# Tuning a Minibinder Against a COQ10 START Domain Protein

The target is the coenzyme Q-binding protein COQ10 START domain-containing protein from Gammaproteobacteria.

Target sequence: MSAVREIRKSVVVAHRAEEMFSLVNDVESYPQFLPWCASARVLQQDDSVMLASLDMAMAGLHKRVTTRNLLEPHRRVELRLVEGPFSRFHAVWTFDDLGEAAARPQTRVGFHIAYALAGRLLGMALGPVLGVVADGLVDSFCRRADALHGRR

Starting binder sequence: SYEELVREFSDAFADQDPDRFERAYREVFAWLKANADTPENRPLLFMLAFFGPQFIAYLRELAAQ

Folding the sequences together gives this model.
Amino acid sequence: MSAVREIRKSVVVAHRAEEMFSLVNDVESYPQFLPWCASARVLQQDDSVMLASLDMAMAGLHKRVTTRNLLEPHRRVELRLVEGPFSRFHAVWTFDDLGEAAARPQTRVGFHIAYALAGRLLGMALGPVLGVVADGLVDSFCRRADALHGRR
Amino acid sequence: SYEELVREFSDAFADQDPDRFERAYREVFAWLKANADTPENRPLLFMLAFFGPQFIAYLRELAAQ
């Protein structure tokens, strides 16, 4: 049985929690700014759950994944893979409204991943790589927010 | 050996040299495909296939700054 590993990232951005939540939840826009996402489609959605299909493509490799996203509007998106190579992949976005500083909104965007990988040696070595990729993902959403709402 | 390949992968990550990391990544991935492409290792193969190129792209962007 593989050990569960965790990655936690956090950044404070000059955007509203609603804006960051909406950006992360707008999965169909992902191909416009995430190079690994070839296409994305919402399969089903209600006020608290979204089922989404993403075609992930990088370096000539393609994989379709389906996620189930549990939504707490403007505060949290929790996602799990419905089908894929991970039986224990779980990710959570959080958006904590910090109010304003110098008339600019401030939000703490958190990203937490819990996962299990076989291959204990390489699984440990891959952790730092996944950490940097997670930073890159968070940065991509921040840059998109700047493009959509203006740098503040 | 596999242990040596994984050690070079970790060292290449720490070095943050995109060319070195890409070579180390390719060697670990090829070894796993050839020797350990099993259902138990399928998640690890997917992780390498998907996230390796993203990290390489990140390193190349960083080097271009």

All structures and binding outcomes here are computed predictions, not laboratory measurements.

## 1. F9L and M47I

Once F9L and M47I are made, the binder is predicted to hold the target more loosely. In the starting design, our first incumbent, Phe9 rests against target Leu122, Ala125, Leu126 and Val129, while Met47 reaches target Phe86, Leu117 and Leu130. Both swaps stay hydrophobic, so shape may matter, but the candidate cannot be placed reliably and neither swap can be singled out.

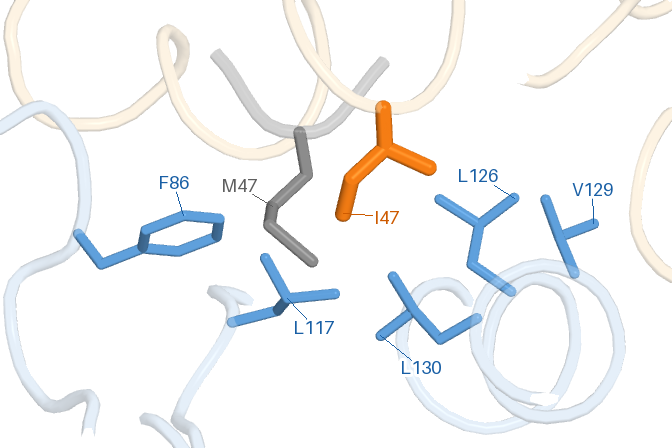
M47I is shown with the old side chain in gray, the new in orange, and target residues including Phe86, Leu117 and Leu130 in blue. The close-ups each come from a single predicted structure, whose polar contacts are dashed; some don't hold up in repeat predictions, and the text doesn't count them.

## 2. F9M and P43V

Per the model, F9M with P43V probably impairs recognition of the target. The binder trades the ring of Phe9 for a flexible chain and gives up Pro43, which nestles against target Pro85 and Phe86. Either could spoil the fit, though the new arrangement is uncertain.

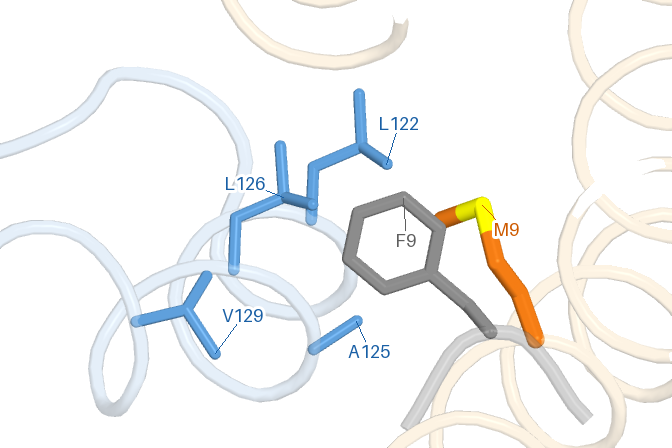
F9M is shown beside target Leu122, Ala125, Leu126 and Val129.

## 3. F46L

Scoring F46L suggests far poorer predicted binding. Binder Phe46, on the third helix, lies against target Met56, Lys63, Pro85 and Phe86. No dependable pose emerges with leucine, which probably cannot cover this patch as a broad, flat ring does.

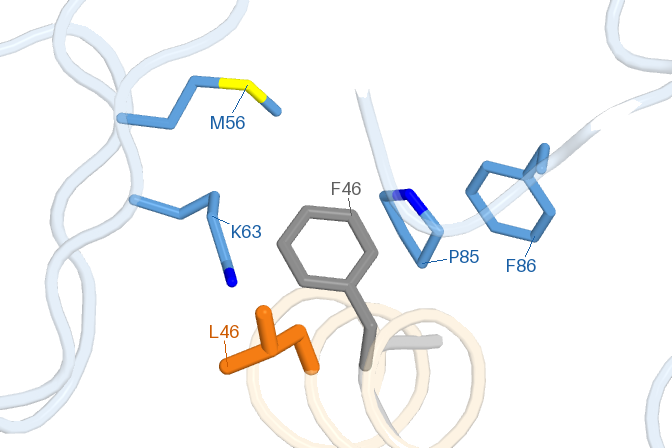
F46L is laid onto the incumbent's pose near target Met56, Lys63, Pro85 and Phe86.

## 4. E40W and P43V

In the presence of E40W and P43V, modelled binding appears diminished. Binder Glu40 only grazes target Ala118, and where the tryptophan would settle is unclear. Both candidates containing P43V lose, which casts suspicion on valine, a β-branched residue that helices tend to disfavor, but neither isolates it.

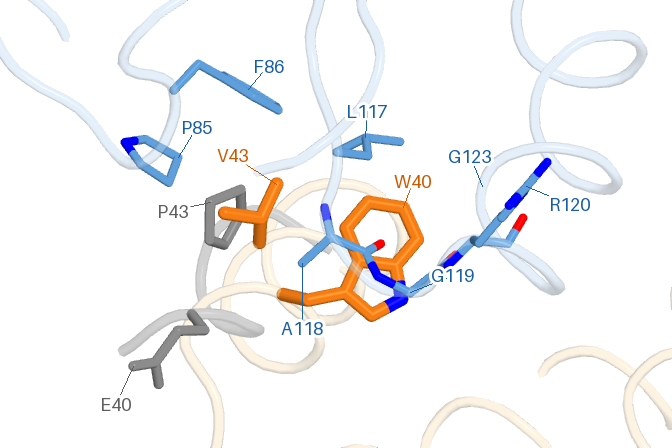
P43V and E40W are overlaid on the incumbent's pose near target Pro85, Phe86, Ala118 and Gly119.

## 5. F9D

As for F9D, the binder is expected to end up binding worse. Aspartate brings a charge to where Phe9 covers target Leu122, Ala125, Leu126 and Val129. Burying it against that nonpolar surface is probably costly, although there is no trustworthy pose to inspect.

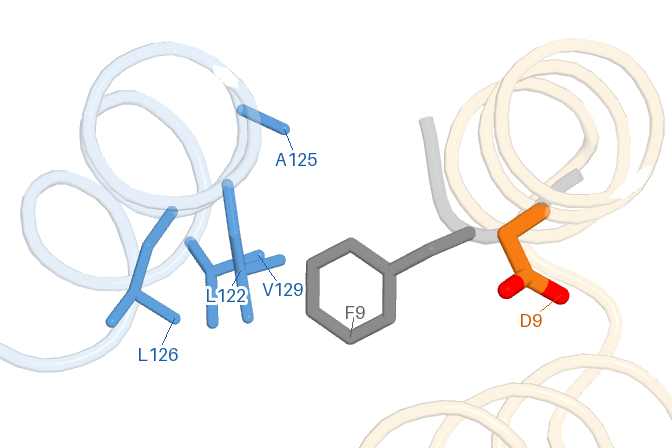
F9D is laid onto the incumbent's pose beside target Leu122, Ala125, Leu126 and Val129.

## 6. V6M

The V6M variant's predicted grip on the target is looser than before. Binder Val6, on the first helix, fits against target Leu121 and Leu122. The longer methionine may crowd a spot suited to a compact side chain, but the candidate's placement is too uncertain to confirm this.

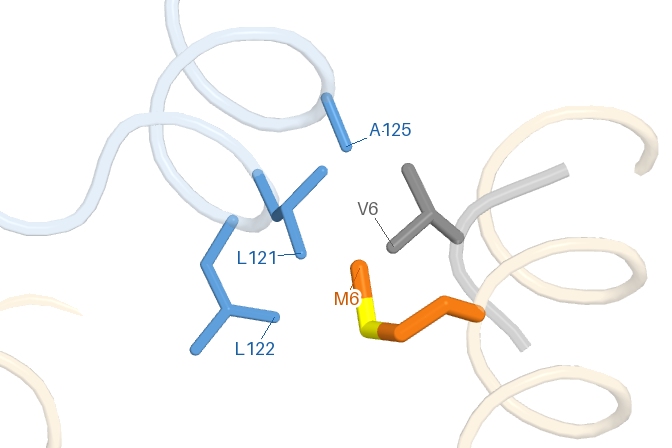
V6M is shown with target Leu121, Leu122 and Ala125.

## 7. L44V

Once L44V is in place, the binder is predicted to bind about as before. Valine keeps the leucine's contact with target Leu122 and adds Leu117, while binder Arg42 meets target Pro85 and binder Met47 meets target Tyr115. Extra contacts need not mean a better design, and the incumbent stays.

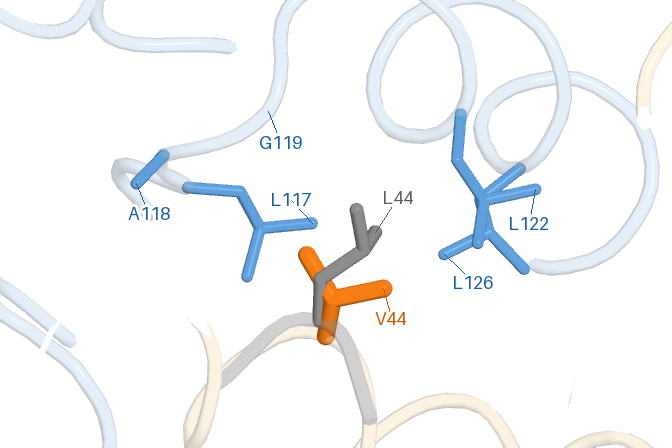
L44V is shown among target Leu117, Ala118, Gly119, Leu122 and Leu126.

## 8. F46A

Per the model, F46A probably impairs recognition severely. Alanine removes the ring that spans target Met56, Lys63, Pro85 and Phe86, and no convincing complex results. Together with F46L, this suggests that binder position 46 needs a large aromatic surface.

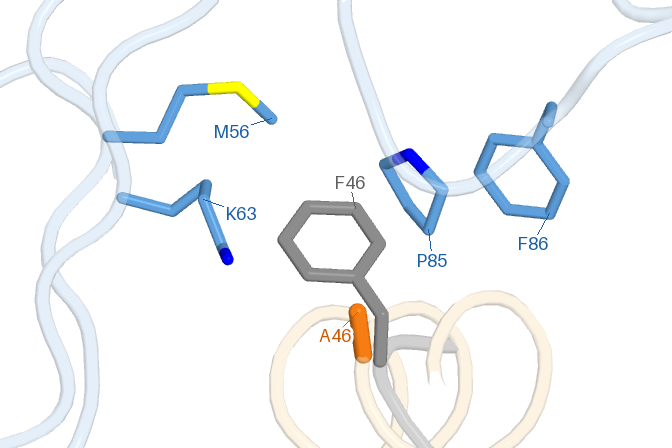
F46A is overlaid on the incumbent's pose with target Met56, Lys63, Pro85 and Phe86.

## 9. L48F and F50Y

Scoring L48F with F50Y suggests much poorer computed binding. Binder Leu48 touches target Leu122, and binder Phe50 leans on target Trp36 and Met56. Added bulk at 48 or a buried hydroxyl at 50 could be responsible; paired swaps and an unreliable pose leave the question open.

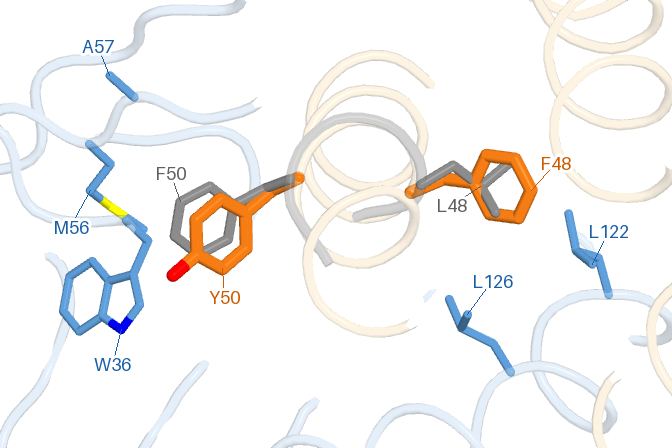
F50Y and L48F are laid onto the incumbent's pose near target Trp36, Met56, Leu122 and Leu126.

## 10. F9L

In the presence of F9L alone, predicted binding appears diminished, so this swap is harmful even without M47I. Its contacts cannot be assigned with confidence. Every replacement tried for binder Phe9 belongs to a losing candidate, suggesting that the ring suits the target helix around Ala125 and Leu126.

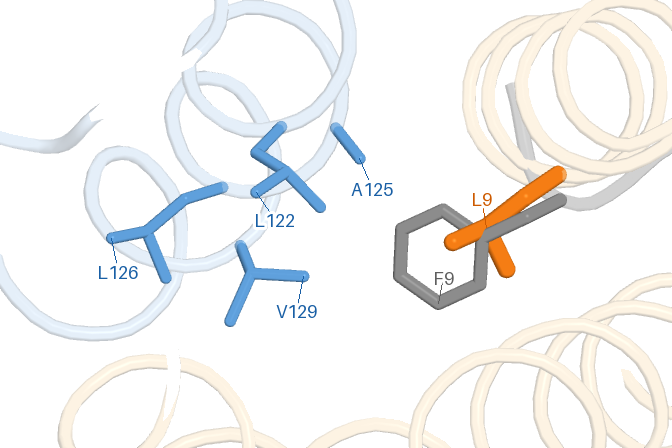
F9L is shown against target Leu122, Ala125, Leu126 and Val129.

## 11. E3K

As for E3K, the binder ends up binding about as well as before in the prediction. Glutamate and lysine both lie against target Leu121, so the contact probably uses their carbon stems and depends little on charge. The incumbent keeps Glu3.

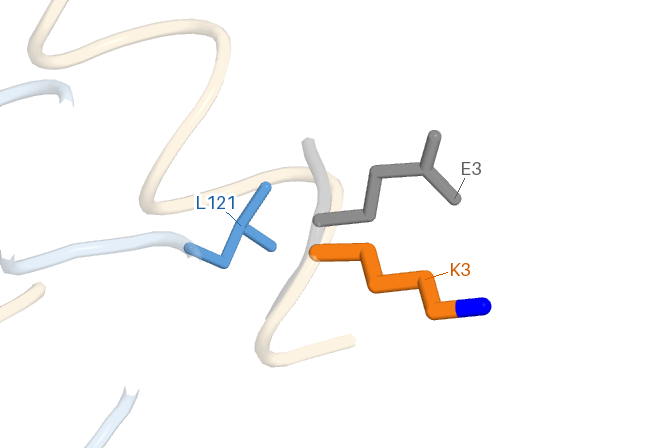
E3K is shown next to target Leu121.

## 12. F13L

The F13L variant's modelled grip is scarcely tighter or looser than before. Leucine retains target Pro128 and Val129 but no longer reaches Val132. Meanwhile, binder Phe9 loses target Val129, and binder Leu44 gains target Ala118 and Gly119. These shifts may offset one another, and the starting design remains the incumbent.

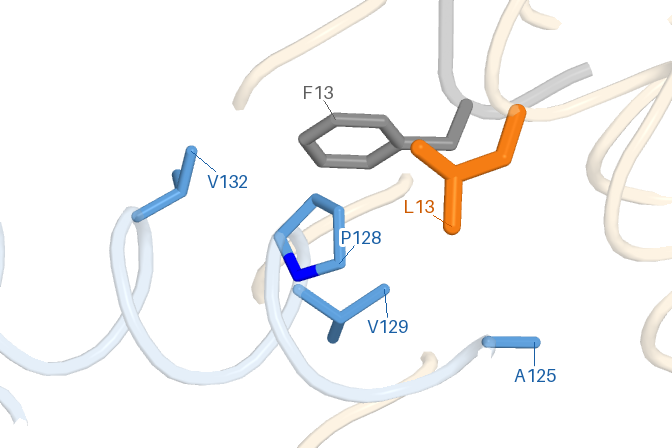
F13L is shown with target Ala125, Pro128, Val129 and Val132.

## 13. L32M

Once L32M is made, the binder is predicted to hold the target more tightly. Leu32, on the binder's second helix, only brushes target Leu122, whereas methionine settles against it, probably thanks to its longer reach. Binder Tyr2 also gains target Leu121, and binder Met47 gains target Tyr115. This candidate becomes the incumbent.

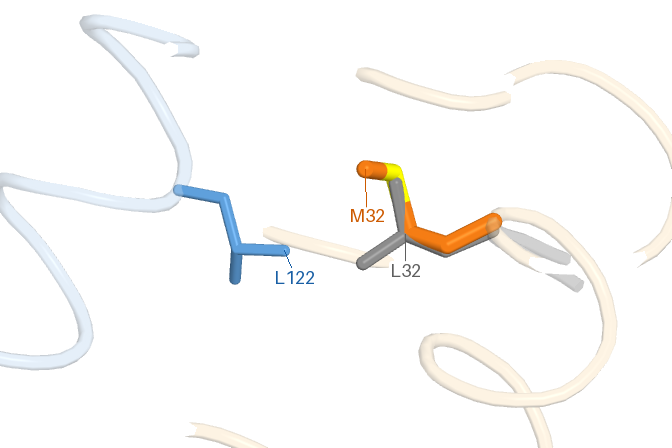
L32M is shown beside target Leu122.

## 14. R42Y

Per the model, R42Y probably impairs recognition of the target. Binder Arg42 has no lasting contact across the interface, and tyrosine merely skims target Pro85. The contacts do not explain the loss.

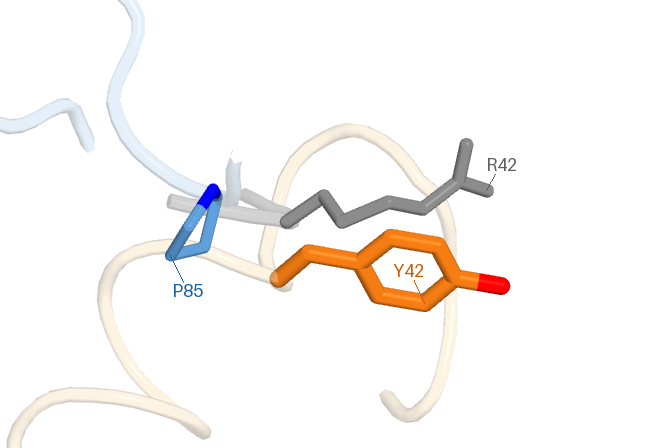
R42Y is shown near target Pro85.

## 15. M32L and P43D

Scoring M32L with P43D suggests poorer predicted binding. Binder Pro43 touches target Phe86 in the incumbent; aspartate instead meets Pro85 and forms a salt bridge with target Lys63. Binder Glu40 also gains a hydrogen bond to the backbone of target Gly119.

The restored Leu32 still contacts target Leu122, but binder Phe9 slips off it. Undoing the helpful L32M may account for the decline, so the value of Asp43 is unsettled. The incumbent keeps Met32.

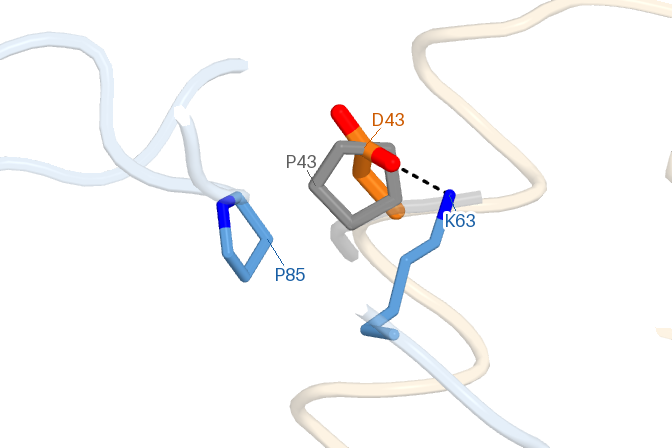
P43D is shown with target Lys63 and Pro85, the old binder laid onto the new pose.

## 16. P43D and F51A

In the presence of P43D and F51A, computed binding appears greatly enhanced. Binder Asp43 again pairs with target Lys63 and touches Pro85, this time with Met32 retained. Binder Ala51 keeps the phenylalanine's contact with target Leu130 but gives up Val133. Nearby, binder Leu45 gains target Leu61, and binder Phe46 exchanges target Pro85 and Phe86 for His62.

The charge pair and the reduced bulk may let the third helix seat better, but neither swap can take the credit alone. Both join L32M in the new incumbent.

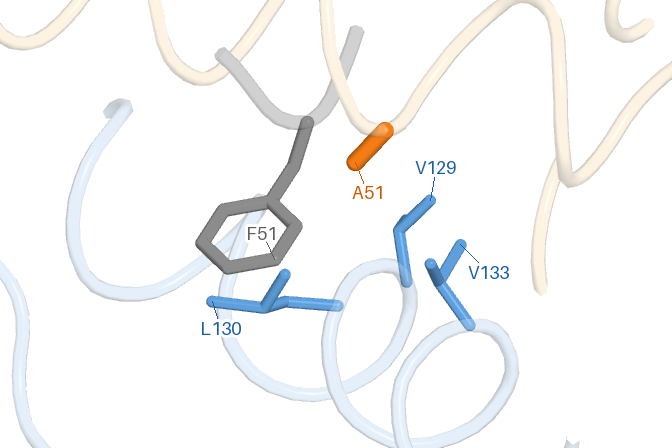
F51A is shown facing target Val129, Leu130 and Val133.

## 17. F46Y and M47R

As for F46Y with M47R, the binder is expected to end up binding far worse. Binder Phe46 now lies among target Met56, Ala57, Leu61, His62 and Lys63, and binder Met47 among target Pro85, Phe86, Leu117 and Leu130. A hydroxyl or a charge is plausibly costly in these largely nonpolar surroundings, although no reliable structure shows which matters.

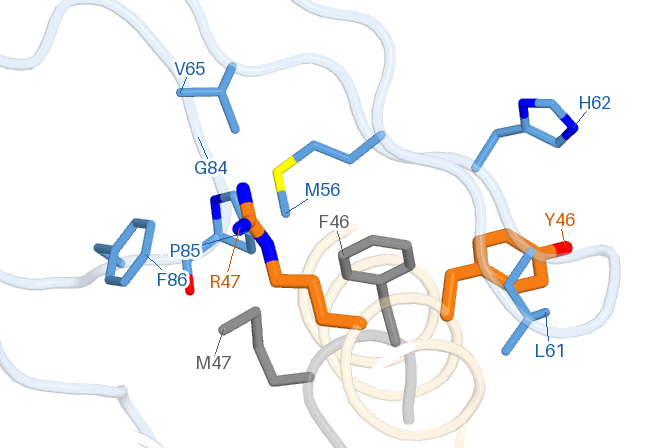
M47R and F46Y are overlaid on the incumbent's pose near target Met56, Leu61, His62, Pro85 and Phe86.

## 18. A49W and F50W

With A49W and F50W, the binder's predicted grip is looser than before. Ala49 makes only glancing contact, while Trp49 presses against target Met56, Met58, Leu61 and Lys63. Binder Trp50 keeps target Trp36, Met56 and Val133 but loses Met58 and Leu130.

The salt bridge from binder Asp43 to target Lys63 disappears, although another forms between binder Glu40 and target Arg88. The bulky rings may displace better interactions than they supply.

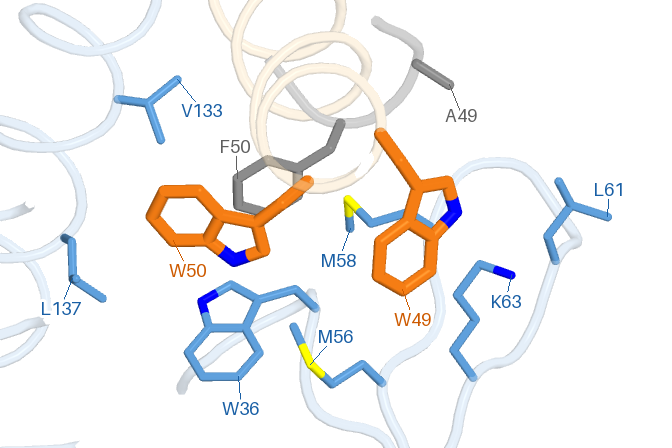
F50W and A49W are shown among target Trp36, Met56, Met58, Leu61, Lys63 and Val133.

## 19. F55G

Once F55G is introduced, the binder is predicted to bind more tightly. Phe55 rests on target Val129 and Val132, whereas glycine hardly reaches Val129. Binder Phe29 gains target Leu61 and binder Leu44 gains target Gly119, while binder Phe9 and Leu44 leave target Leu122 and binder Leu48 leaves target Leu126.

Removing the ring may let the binder resettle, but the contacts do not clearly explain the gain, and glycine usually destabilizes helices. The swap is carried forward.

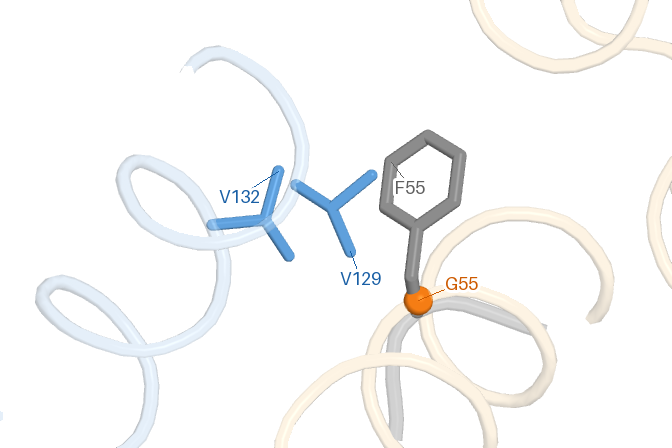
F55G is shown opposite target Val129 and Val132.

## What the predictions favor

The best design overall carries L32M, P43D, F51A and F55G. It is predicted to bind far better than the start, with a confidently modelled interface.

Final binder sequence: SYEELVREFSDAFADQDPDRFERAYREVFAWMKANADTPENRDLLFMLAFAGPQGIAYLRELAAQ

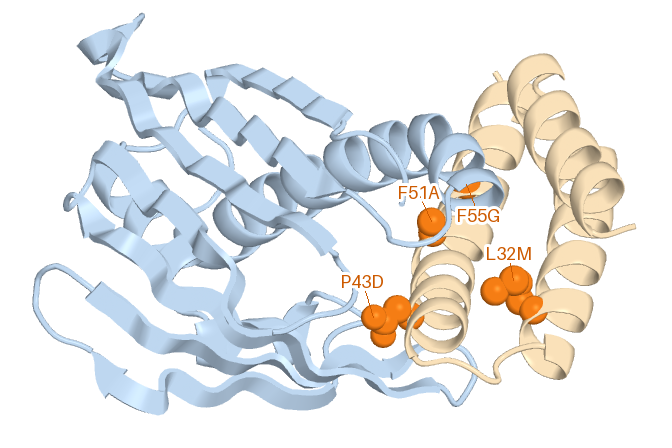
The final complex is shown with the target in pale blue, the binder in pale orange, and the side chains that differ from the start as orange spheres.

The predictions favor a mostly hydrophobic binder face with aromatic rings in particular places. Phe46, set against target Met56, Leu61, His62, Lys63 and Pro85, has the strongest case, since smaller replacements cost heavily. Phe9 is preferred against target Ala125, Leu126 and Val129. Binder Met47, Leu48 and Phe50 also look worth keeping, though that evidence comes only from paired swaps.

Around target Leu121 and Leu122, the preference is for compact valine at binder position 6 and longer methionine at 32. Aspartate at 43, pairing with target Lys63, is favored in combination with alanine at 51, and in that background glycine beats phenylalanine at 55. Binder positions 3, 13 and 44 tolerate the swaps tried.

The predictions argue against shrinking the rings at binder positions 9 and 46, placing charges or hydroxyls on the nonpolar patches, and adding bulk across positions 48 to 50. Against this target, they reward fit more than sheer side-chain size.